**An MBL-Fold Metallo-Hydrolase and a 65-Residue Minibinder: A Case Study in Interface Substitution**

The target was an MBL fold metallo-hydrolase from *Deinococcus*, possibly one domain of the full protein.

Target sequence: MPLLAHPLEHPQLTGEVHDLPYPAGRPDLGELVSRAHPKVPADALHAVHPGETVLGWAVVSLPGHTHGQIGVMMDGVLVAADAVIGAADGAHLPRAAYNADHPQAQDTLRRIAGMDLRAVLPGHGGPLSPAQVRRRAERA

Starting binder sequence: QFSFNDDELVAFFSSDYSSFTEKNFKFAEKLYSDKDSKKSLKFIKNTYEFFKKSEAAFLKNLKNQ

Predicted starting complex, target first:
């Protein structure tokens, strides 16, 4: 099974390192969580970069939660991973302690809000409208 | 450019494996069902199914720690 990820994510995915950068101040928990994730064989893992297209999906850079986080977009639908979280009351960011670079995560949310989208599909929670994301970004 | 078997392709959005819920997959599936975008839908389906299995393995591994 060919598996695609941004190169910055590869060392964690293969198990070369076990240093997830959150929660802040607890590298022991970051290591424990990283070691619990199943690892990807290096020969199955391939690089993908922002600006490339994969089977109709444009690869988009969405850094902040992790440094190499990407999303994919087609026809105005953005799969945003943990660049945004969906909840009953709308869109949220992960808490600051759970972002590798929280200011970068805030900038990424503002960029998503400026995109011409039909829907945003977060890593957690249900689908979000562009208006829900814009409302959250106005307070970031 | 990728040169893979299109029917088996999966993406990781981040190294913490968070990417996609069943609700979000079903939402995307409905939006593209009328476009005859079989390979594009297969990619997202494979990605969702892979992360579902990975989450189960992750939770099992945490119990063993």
């Amino acid at each position: 099974m060919p598996l695609l990820a941004h190169p910055l994510e590869h060392p964690q995915l293969t198990g070369e390192v076990h240093d997830l950068p959150y929660p802040a101040g607890r590298p022991d928990l970051g290591e424990l969580v990283s070691r619990a994730h199943p690892k990807v064989p290096a020969d199955a893992l391939h690089a993908v970069h922002p600006g490339e297209t994969v089977l109709g999906w444009a690869v988009v850079s969405l850094p902040g939660h992790t440094h190499g986080q990407i999303g994919v977009m087609m026809d105005g639908v953005l799969v945003a991973a943990d660049a945004v979280i969906g909840a009953a009351d709308g869109a949220h960011l992960p808490r600051a302690a759970y972002n590798a670079d929280h200011p970068q995560a805030q900038d990424t949310l503002r960029r998503i809000a400026g995109m011409d989208l039909r829907a945003v599909l977060p890593g957690h929670g249900g689908p979000l409208s562009p208006a829900q994301v814009r409302r959250r970004a106005e307070r970031a | 450019q990728f040169s893979f078997n299109d029917d088996e392709l999966v993406a990781f959005f981040s190294s913490d494996y968070s990417s996609f819920t069943e609700k979000n997959f079903k939402f995307a599936e409905k939006l593209y069902s009328d476009k005859d975008s079989k390979k594009s839908l297969k990619f997202i389906k494979n990605t969702y199914e892979f992360f579902k299995k990975s989450e189960a393995a992750f939770l099992k591994n945490l119990k063993n720690q």

All structures described here, and every gain, loss or neutral effect reported, are computational estimates, not measurements.

1. The first design carried p.Leu31Glu and p.Ile44Met, with the starting binder as the baseline. Leu31, on the first helix, packed on the target's Val77 and Arg118; Ile44, on the second helix, packed on the target's Trp57. The design came out ahead in the prediction and became the new baseline. Glu31 formed a salt bridge with the target's Arg118, and Met44 touched Val72 as well as Trp57. Opposite charges attract, so the pairing with Arg118 probably helped, although the two substitutions were not separated.

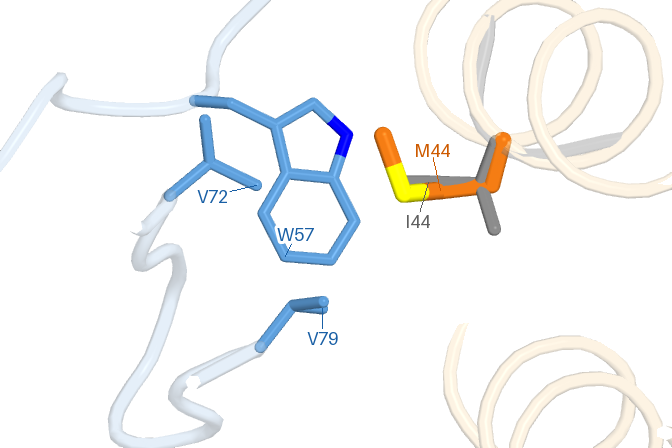
Close-up of p.Ile44Met near target residues Trp57, Val72 and Val79, with the old side chain gray, the new one orange and the target's residues blue. In every panel, a dashed line is a polar contact in that particular model; only those that persist from model to model count as bonds in the text.

2. The next design combined p.Asn24Trp and p.Ser54Leu. Asn24, on the first helix, packed on the target's Leu121 and Gly126, and its side chain hydrogen-bonded to the backbone of Pro122 and Gly125. Ser54, on the second helix, lay only at the edge of the target's Pro38. The design was far inferior by the score, and the baseline was kept. The model gave no reliable placement for the variant, so no new contacts can be described. A likely factor is that a bulky indole could not replace the compact amide of Asn24 and its paired hydrogen bonds.

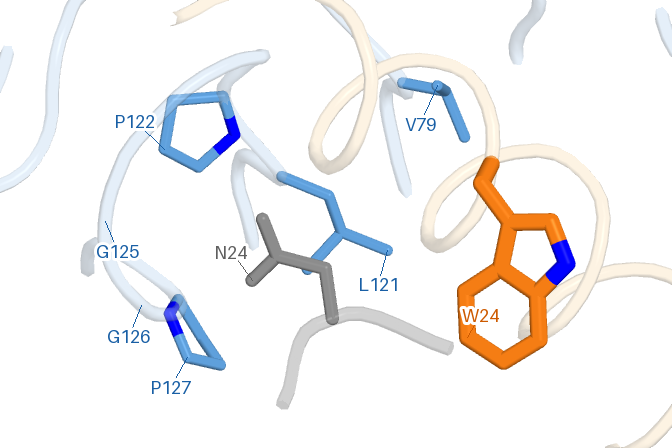
Close-up of p.Asn24Trp, the variant laid onto the earlier design's pose, near target residues Leu121, Pro122, Gly125 and Gly126.

3. Here p.Asn24Trp was paired with p.Tyr32Trp. Asn24 had the contacts just described. Tyr32, in the loop after the first helix, packed on the target's Trp57, Met74 and Val77, and its side chain hydrogen-bonded to the backbone of Met74. The pair was predicted to be strongly deleterious, leaving the baseline unchanged. Again the binding pose could not be trusted. Trp24 was common to both failures, which casts suspicion on it without clearing Trp32.

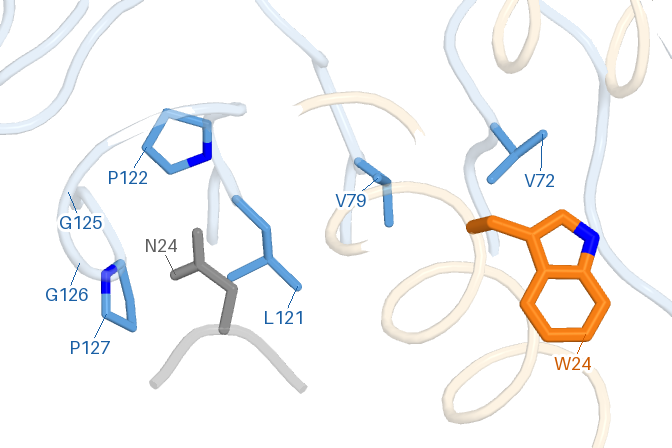
Close-up of p.Asn24Trp, the variant laid onto the earlier design's pose, near target residues Leu121, Pro122, Gly125 and Gly126.

4. Two neighboring loop residues were changed together: p.Phe20Ile and p.Thr21Ile. Phe20 packed on the target's Val79. Thr21 packed on the target's His124 and Gly125, and its side chain hydrogen-bonded to the backbone of Gly125. By the score this design fell far behind, and the baseline stood. No dependable pose emerged. Isoleucine has no hydroxyl, so the side-chain hydrogen bond from position 21 could not be made, a plausible part of the cost.

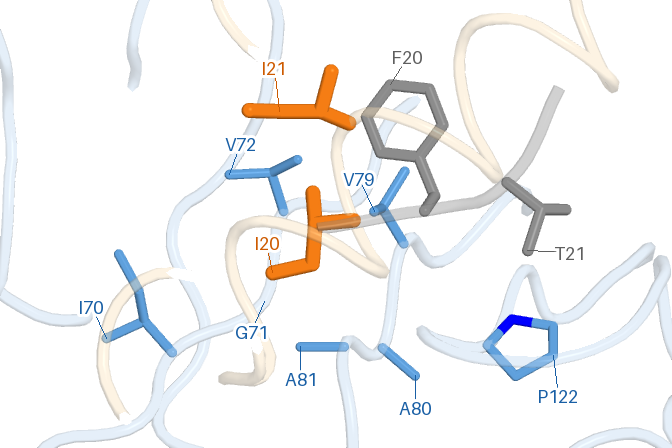
Close-up of p.Thr21Ile and p.Phe20Ile, the variant laid onto the earlier design's pose, near target residues Val79, Ala81 and Pro122.

5. This design carried p.Asp16Phe and p.Tyr17His, both in the loop after the first strand. Asp16 hydrogen-bonded to the target's Tyr22 and His65 and packed on Tyr22, despite lying near the like-charged Asp82. Tyr17 packed on the target's Leu13, His37 and Pro38, with a side-chain hydrogen bond to the backbone of Pro38. The design came out behind in the prediction, so the baseline remained. Phe16 packed on the target's Gln12, Leu20 and His37, while His17 turned to His124. Phenylalanine cannot make the polar contacts of Asp16, and their loss probably outweighed the new packing.

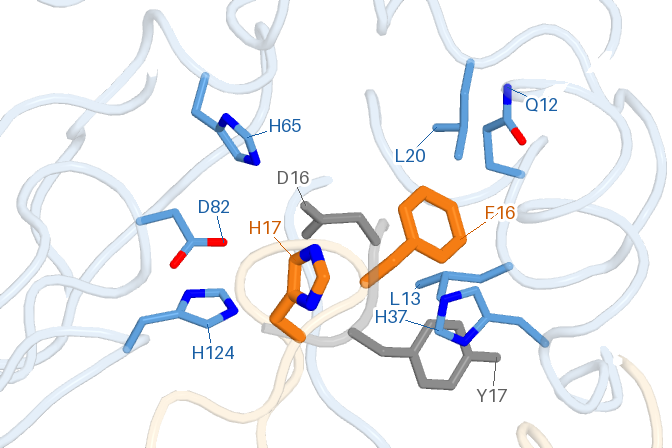
Close-up of p.Asp16Phe and p.Tyr17His near target residues Gln12, Leu20, His37 and His124.

6. p.Asp16Ala was tested with p.Glu31Arg. Asp16 held its hydrogen bonds to the target's Tyr22 and His65, and Glu31 its salt bridge with the target's Arg118. The result was a large predicted loss, and the baseline was retained. The variant had no trustworthy pose. Both changes removed polar or charged partners, and Arg31 would have faced the target's Arg118 with the same charge; the share of each is unknown.

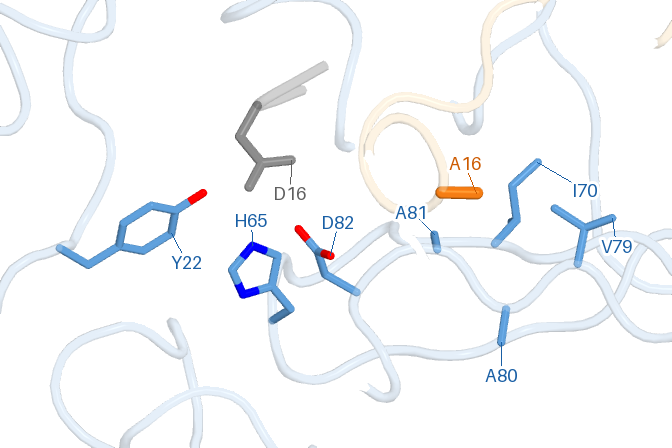
Close-up of p.Asp16Ala, the variant laid onto the earlier design's pose, near target residues Tyr22, His65 and Asp82.

7. The substitutions were p.Ala11Ile, on the first strand, and p.Lys23Glu, on the first helix. Ala11 only grazed the target's Leu4; Lys23 packed on the target's Gly126. This design was superior by the score and replaced the baseline. Ile11 packed on the target's Leu4 and Ile70, while Glu23 rested on Gly126 and Pro127. The larger aliphatic side chain at position 11 likely made better use of a greasy patch. The contacts offer no clear verdict on the charge reversal at position 23.

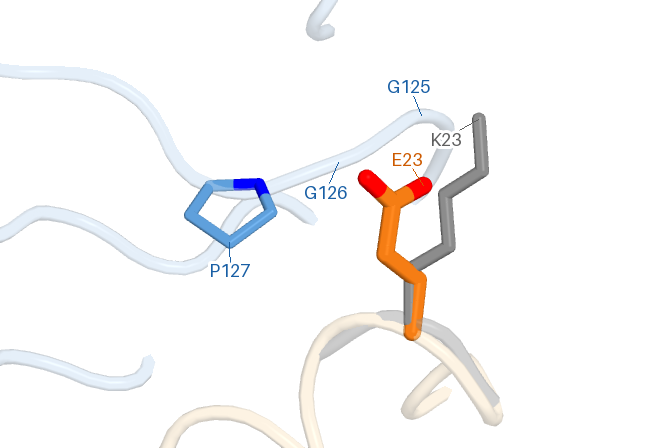
Close-up of p.Lys23Glu near target residues Gly125, Gly126 and Pro127.

8. p.Ile11Tyr and p.Asp16Tyr placed two tyrosines near the first strand. Ile11 packed on the target's Leu4 and Ile70; Asp16 hydrogen-bonded to the target's Tyr22 and His65 and packed on Leu20 and Tyr22. The design was predicted to be far worse, and the baseline was not replaced. The binder shifted on the target. Tyr11 had no lasting contact, Tyr16 came only marginally near Glu9 and Leu13, and the binder's Phe4 left the target's Pro2, Leu4 and His46. Tyrosine's bulk at position 11 may have disturbed the packing, but the pair cannot be untangled.

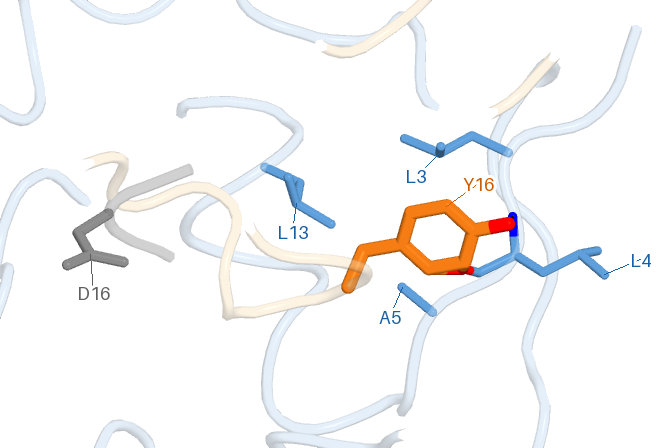
Close-up of p.Asp16Tyr, the old binder laid onto the new pose, near target residues Leu3, Leu4, Ala5 and Leu13.

9. p.Phe13Tyr and p.Ser19Ile were both loop substitutions. Phe13 packed on the target's Ile70, Val72, Val79 and Ala81 and paired with Ile70 through backbone hydrogen bonding. The side chain of Ser19 hydrogen-bonded to the backbone of Gly123. In the prediction this design was inferior, and the baseline carried on. Tyr13 kept every listed contact of Phe13, whereas Ile19 had only slight contact with the target's Pro122, Gly123 and His124. One possible reason is that tyrosine's hydroxyl was poorly suited to such a nonpolar pocket, but the contacts do not settle it.

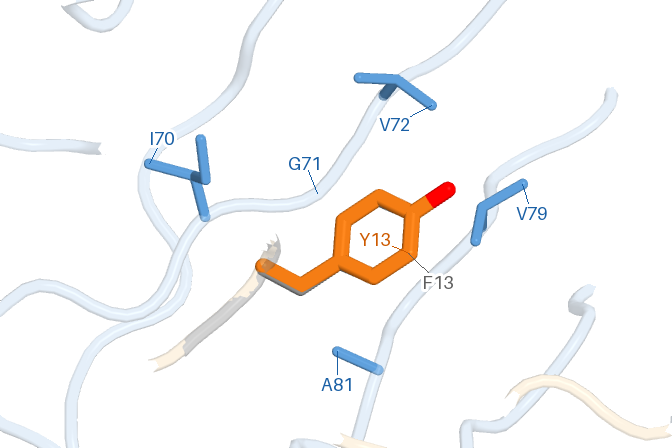
Close-up of p.Phe13Tyr near target residues Ile70, Gly71, Val72, Val79 and Ala81.

10. The next pair was p.Phe12Tyr, on the first strand, and p.Ala28Lys, on the first helix. Phe12 packed on the target's Leu3, Ala5, Leu13 and Val40, with backbone hydrogen bonding to Leu4. Ala28 was at the margin of the target's Leu121. The design was heavily penalized in the prediction, and the baseline stayed in place. No pose was reliable enough to interpret. Both substitutions brought polarity to largely nonpolar surroundings, which may have contributed.

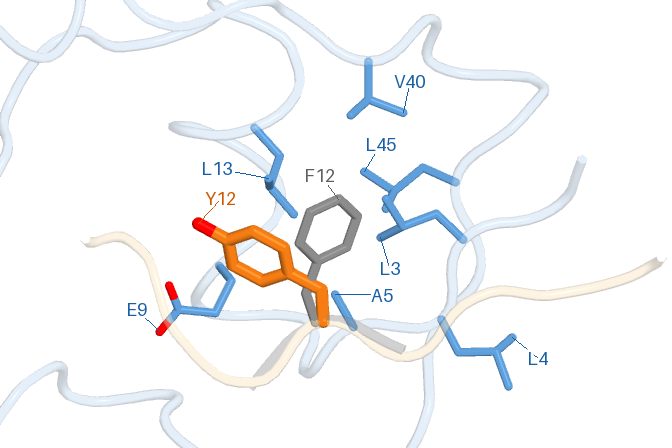
Close-up of p.Phe12Tyr near target residues Leu3, Ala5, Leu13 and Val40.

11. Position 12 was changed again, as p.Phe12Trp, alongside p.Phe43Tyr. Phe12 had the contacts given above; Phe43, on the second helix, packed on the target's Val54, Leu55 and Trp57. The outcome was far inferior by the score, and the baseline was unchanged. Trp12 kept the backbone pairing with Leu4 and packed on Leu3 and Leu13, but not on Ala5 or Val40. Tyr43 kept only Leu55. The larger indole probably fitted less well at position 12, though the reduced packing at position 43 is an equally open explanation.

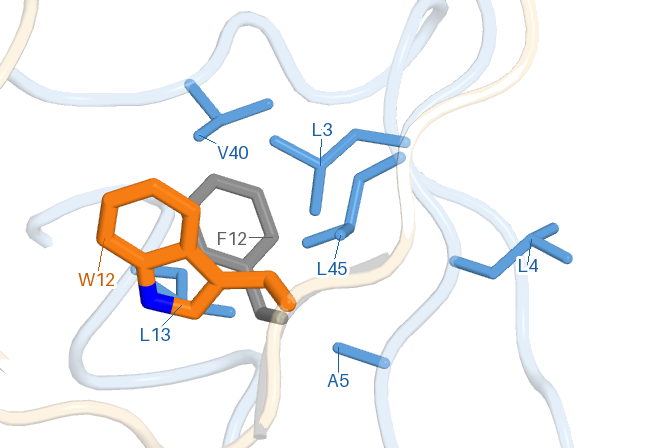
Close-up of p.Phe12Trp near target residues Leu3, Ala5, Leu13 and Val40.

12. This design joined p.Ile11Phe to p.Tyr17Arg. Ile11 packed on the target's Leu4 and Ile70. Tyr17 packed on the target's Leu13, His37 and Pro38 and hydrogen-bonded through its side chain to the backbone of Pro38. The design was predicted to be deleterious, so the baseline was kept. Phe11 reached the target's Leu4, Val48, Val59, Ile70 and Val72; Arg17 retained the hydrogen bond but not the packing on Pro38. Meanwhile, the binder's Phe4 moved from Pro2, Leu4 and His46 to Leu3. The bulk of Phe11 may have displaced it, so broader contact at one position did not ensure a better design.

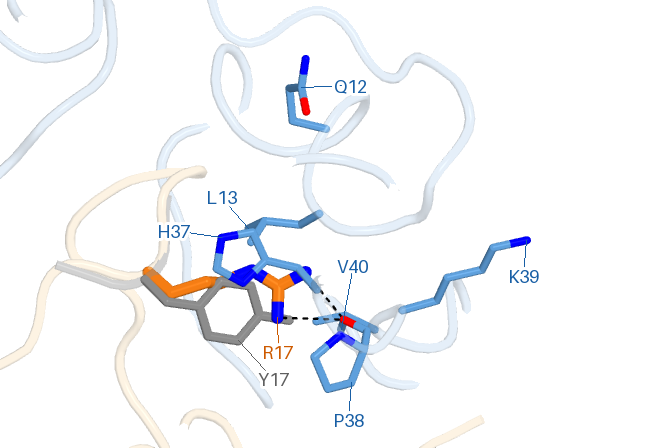
Close-up of p.Tyr17Arg near target residues Leu13, His37 and Pro38.

13. p.Phe12Val was combined with p.Ser19Gly. Phe12 packed on the target's Leu3, Ala5, Leu13 and Val40, and the side chain of Ser19 hydrogen-bonded to the backbone of Gly123. The design came out ahead and became the new baseline. Val12 preserved the backbone pairing with Leu4 but packed only on Leu13; Gly19 made little contact. The contacts alone do not explain the gain. Smaller side chains may have relieved crowding, an inference consistent with the poor results for tyrosine and tryptophan at position 12.

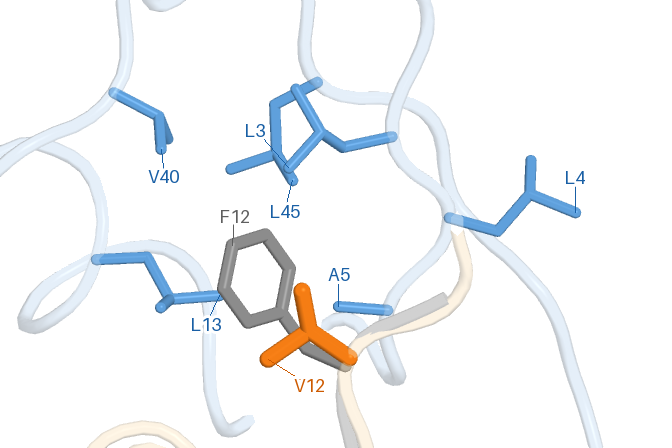
Close-up of p.Phe12Val near target residues Leu3, Ala5, Leu13 and Val40.

14. p.Ala28Val and p.Tyr32Phe altered the end of the first helix and the loop beyond it. Ala28 was near the target's Leu121 without packing firmly. Tyr32 packed on the target's Trp57, Met74, Asp75 and Val77, with a side-chain hydrogen bond to the backbone of Met74. The pair was predicted to be beneficial and was carried forward as the baseline. Val28 packed on Trp57, and Phe32 kept all of the packing without the hydrogen bond. Added nonpolar contact with Trp57 probably compensated for that missing bond.

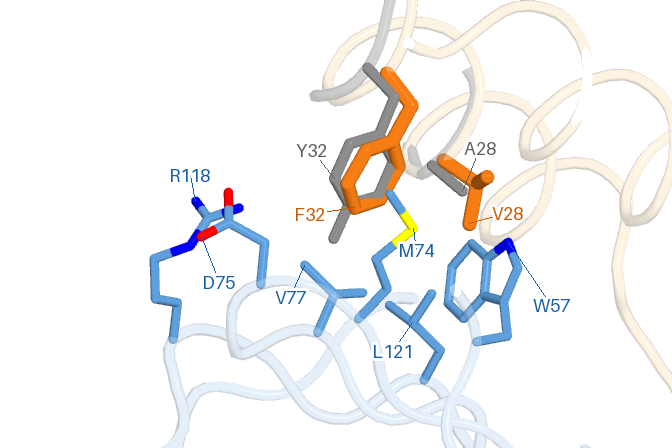
Close-up of p.Tyr32Phe and p.Ala28Val near target residues Trp57, Met74, Asp75 and Val77.

15. Two loop positions were altered through p.Asp6Pro and p.Phe20Leu. Asp6 packed on the target's Leu55, and Phe20 on the target's Val79. The design was predicted to be neutral, and the baseline was retained. Pro6 still touched Leu55, and Leu20 still touched Val79. The preserved nonpolar contacts fit the absence of a meaningful change.

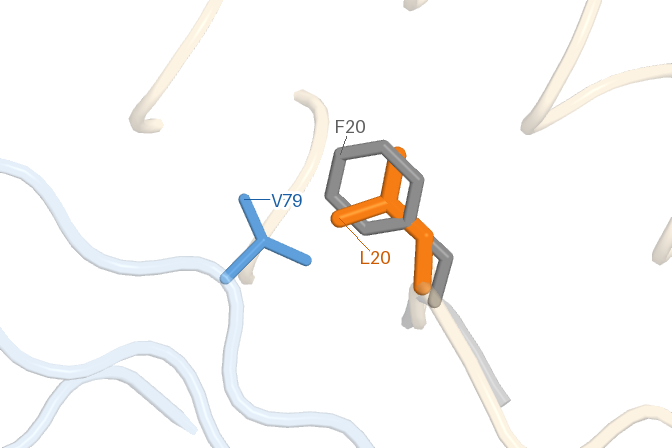
Close-up of p.Phe20Leu near target residue Val79.

16. Tryptophan was introduced twice, as p.Val10Trp and p.Phe27Trp. Val10, on the first strand, packed on the target's Met1 and Leu3 and paired with Pro2 and Leu4 through backbone hydrogen bonding. Phe27, on the first helix, packed on the target's Val77, Ala119, Leu121 and Pro127. The design dropped far behind in the prediction, without displacing the baseline. The model could not place it confidently. Excess bulk at one or both sites is a reasonable suspicion, but no contact evidence distinguishes them.

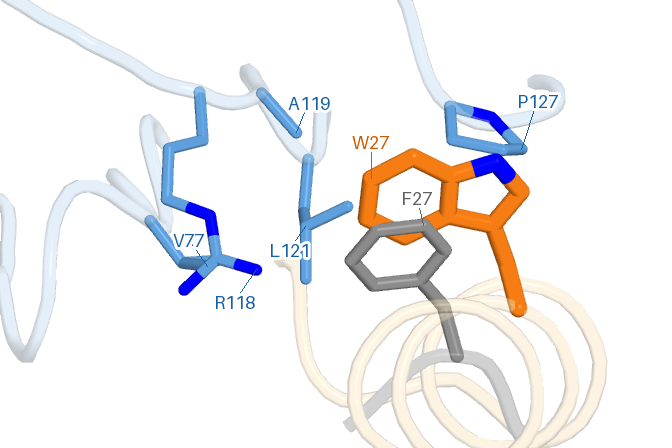
Close-up of p.Phe27Trp near target residues Val77, Ala119, Leu121 and Pro127.

17. p.Glu31Ala and p.Met44Glu changed one residue on each helix. Glu31 formed the salt bridge with the target's Arg118; Met44 packed on the target's Trp57 and Val72. By the score, the design was far inferior, and the baseline held. The binder shifted, leaving Ala31 with faint contact to Arg118 and Glu44 close only to Met1. A charged side chain was probably unsuitable for the nonpolar surface that Met44 had covered, while the missing salt bridge may also have mattered.

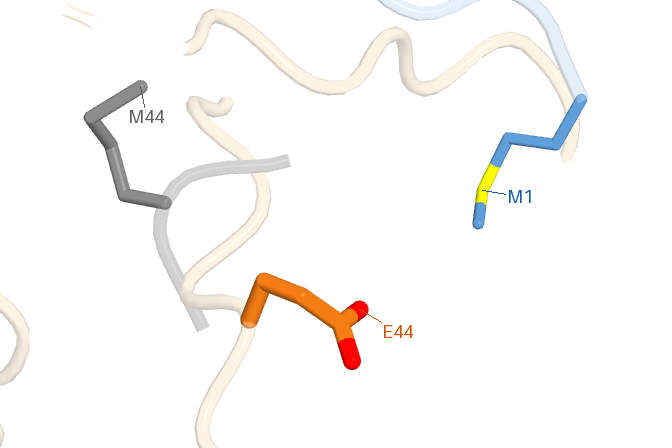
Close-up of p.Met44Glu, the old binder laid onto the new pose, near target residue Met1.

18. The loop substitutions p.Phe13Met and p.Ser15Arg were tested together. Phe13 packed on the target's Ile70, Gly71, Val72, Val79 and Ala81, with backbone pairing to Ile70. Ser15 hydrogen-bonded to the target's Glu9 through both backbone and side chain and packed on Glu9, Gln12 and Leu13. The prediction showed essentially no difference, and the baseline was left as it was. Met13 kept the pairing and most of the packing, though not that on Val72. Arg15 formed salt bridges with Glu9 and Asp19 but no longer packed on Leu13. Gains and losses may have offset one another.

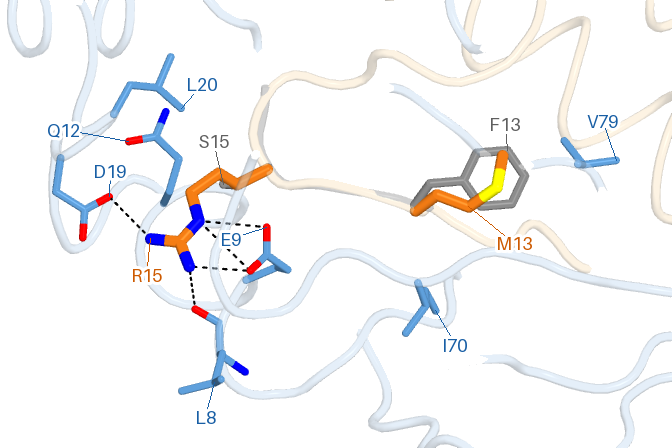
Close-up of p.Ser15Arg and p.Phe13Met near target residues Glu9, Asp19, Leu20, Ile70 and Val79.

19. p.Ile11Tyr returned, now with p.Asp16Met. Ile11 packed on the target's Leu4 and Ile70. Asp16 hydrogen-bonded to the target's Tyr22 and His65 and packed on Leu20, Tyr22 and His37. The design was predicted to be much worse, and the baseline was not changed. The pose shifted: Tyr11 barely met Leu3 and Leu4, Met16 had no stable contact, and the binder's Phe4 again left Pro2, Leu4 and His46. Methionine could not reproduce the hydrogen bonds of Asp16, a likely contributor alongside Tyr11.

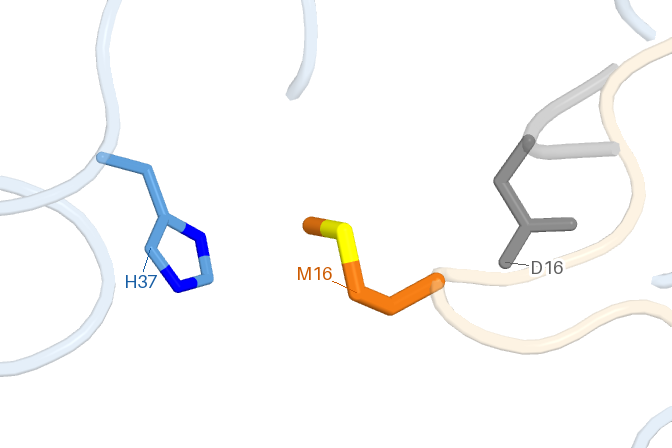
Close-up of p.Asp16Met, the old binder laid onto the new pose, near target residue His37.

The best design overall was the one from paragraph 14. It combined p.Ala11Ile, p.Phe12Val, p.Ser19Gly, p.Lys23Glu, p.Ala28Val, p.Leu31Glu, p.Tyr32Phe and p.Ile44Met, and was predicted to be far superior to the starting binder, with a confidently modelled interface.

Final binder sequence: QFSFNDDELVIVFSSDYSGFTEENFKFVEKEFSDKDSKKSLKFMKNTYEFFKKSEAAFLKNLKNQ

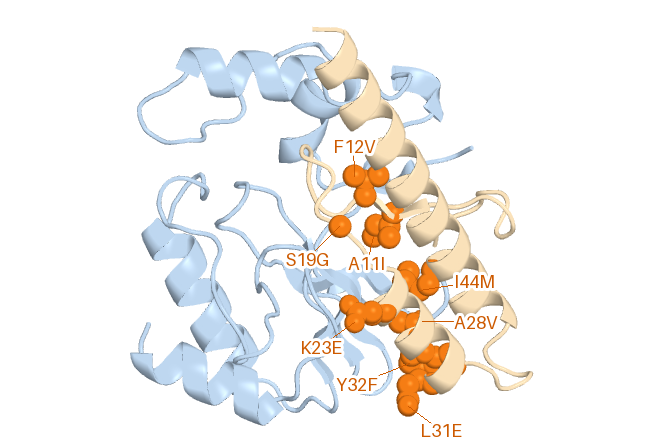
The whole final complex, with the target pale blue, the binder pale orange and the side chains that differ from the start shown as orange spheres.

**What this target wants from a binder**

The predictions favored a nonpolar interface fixed by a few well-placed polar contacts. On the binder's first strand, position 11 suited isoleucine, facing the target's Leu4 and Ile70; tyrosine and phenylalanine there accompanied losses. Position 12 favored compact valine over tyrosine or tryptophan, with backbone pairing to the target's Leu4 maintained. Around the target's Trp57, nonpolar side chains suited binder positions 28, 32, 43 and 44, and glutamate at position 44 is best avoided.

Polar residues mattered where they had partners. Asp16 met the target's Tyr22 and His65, and every replacement tried there appeared in a losing design. Asn24 and Thr21 reached backbone groups in the target's loop around Pro122 to Gly125, and Glu31 matched Arg118. Tyr17, bridging Leu13, His37 and Pro38, also seemed worth keeping. Some positions were more tolerant: leucine at 20, methionine at 13, arginine at 15 and proline at 6 all appeared in neutral designs.

The predictions advise against adding bulk to filled sites, especially tryptophan at position 24, and against exchanging a partnered polar group for a greasy one. Because substitutions were tested in pairs, these preferences are guides to position and chemistry, not isolated effects.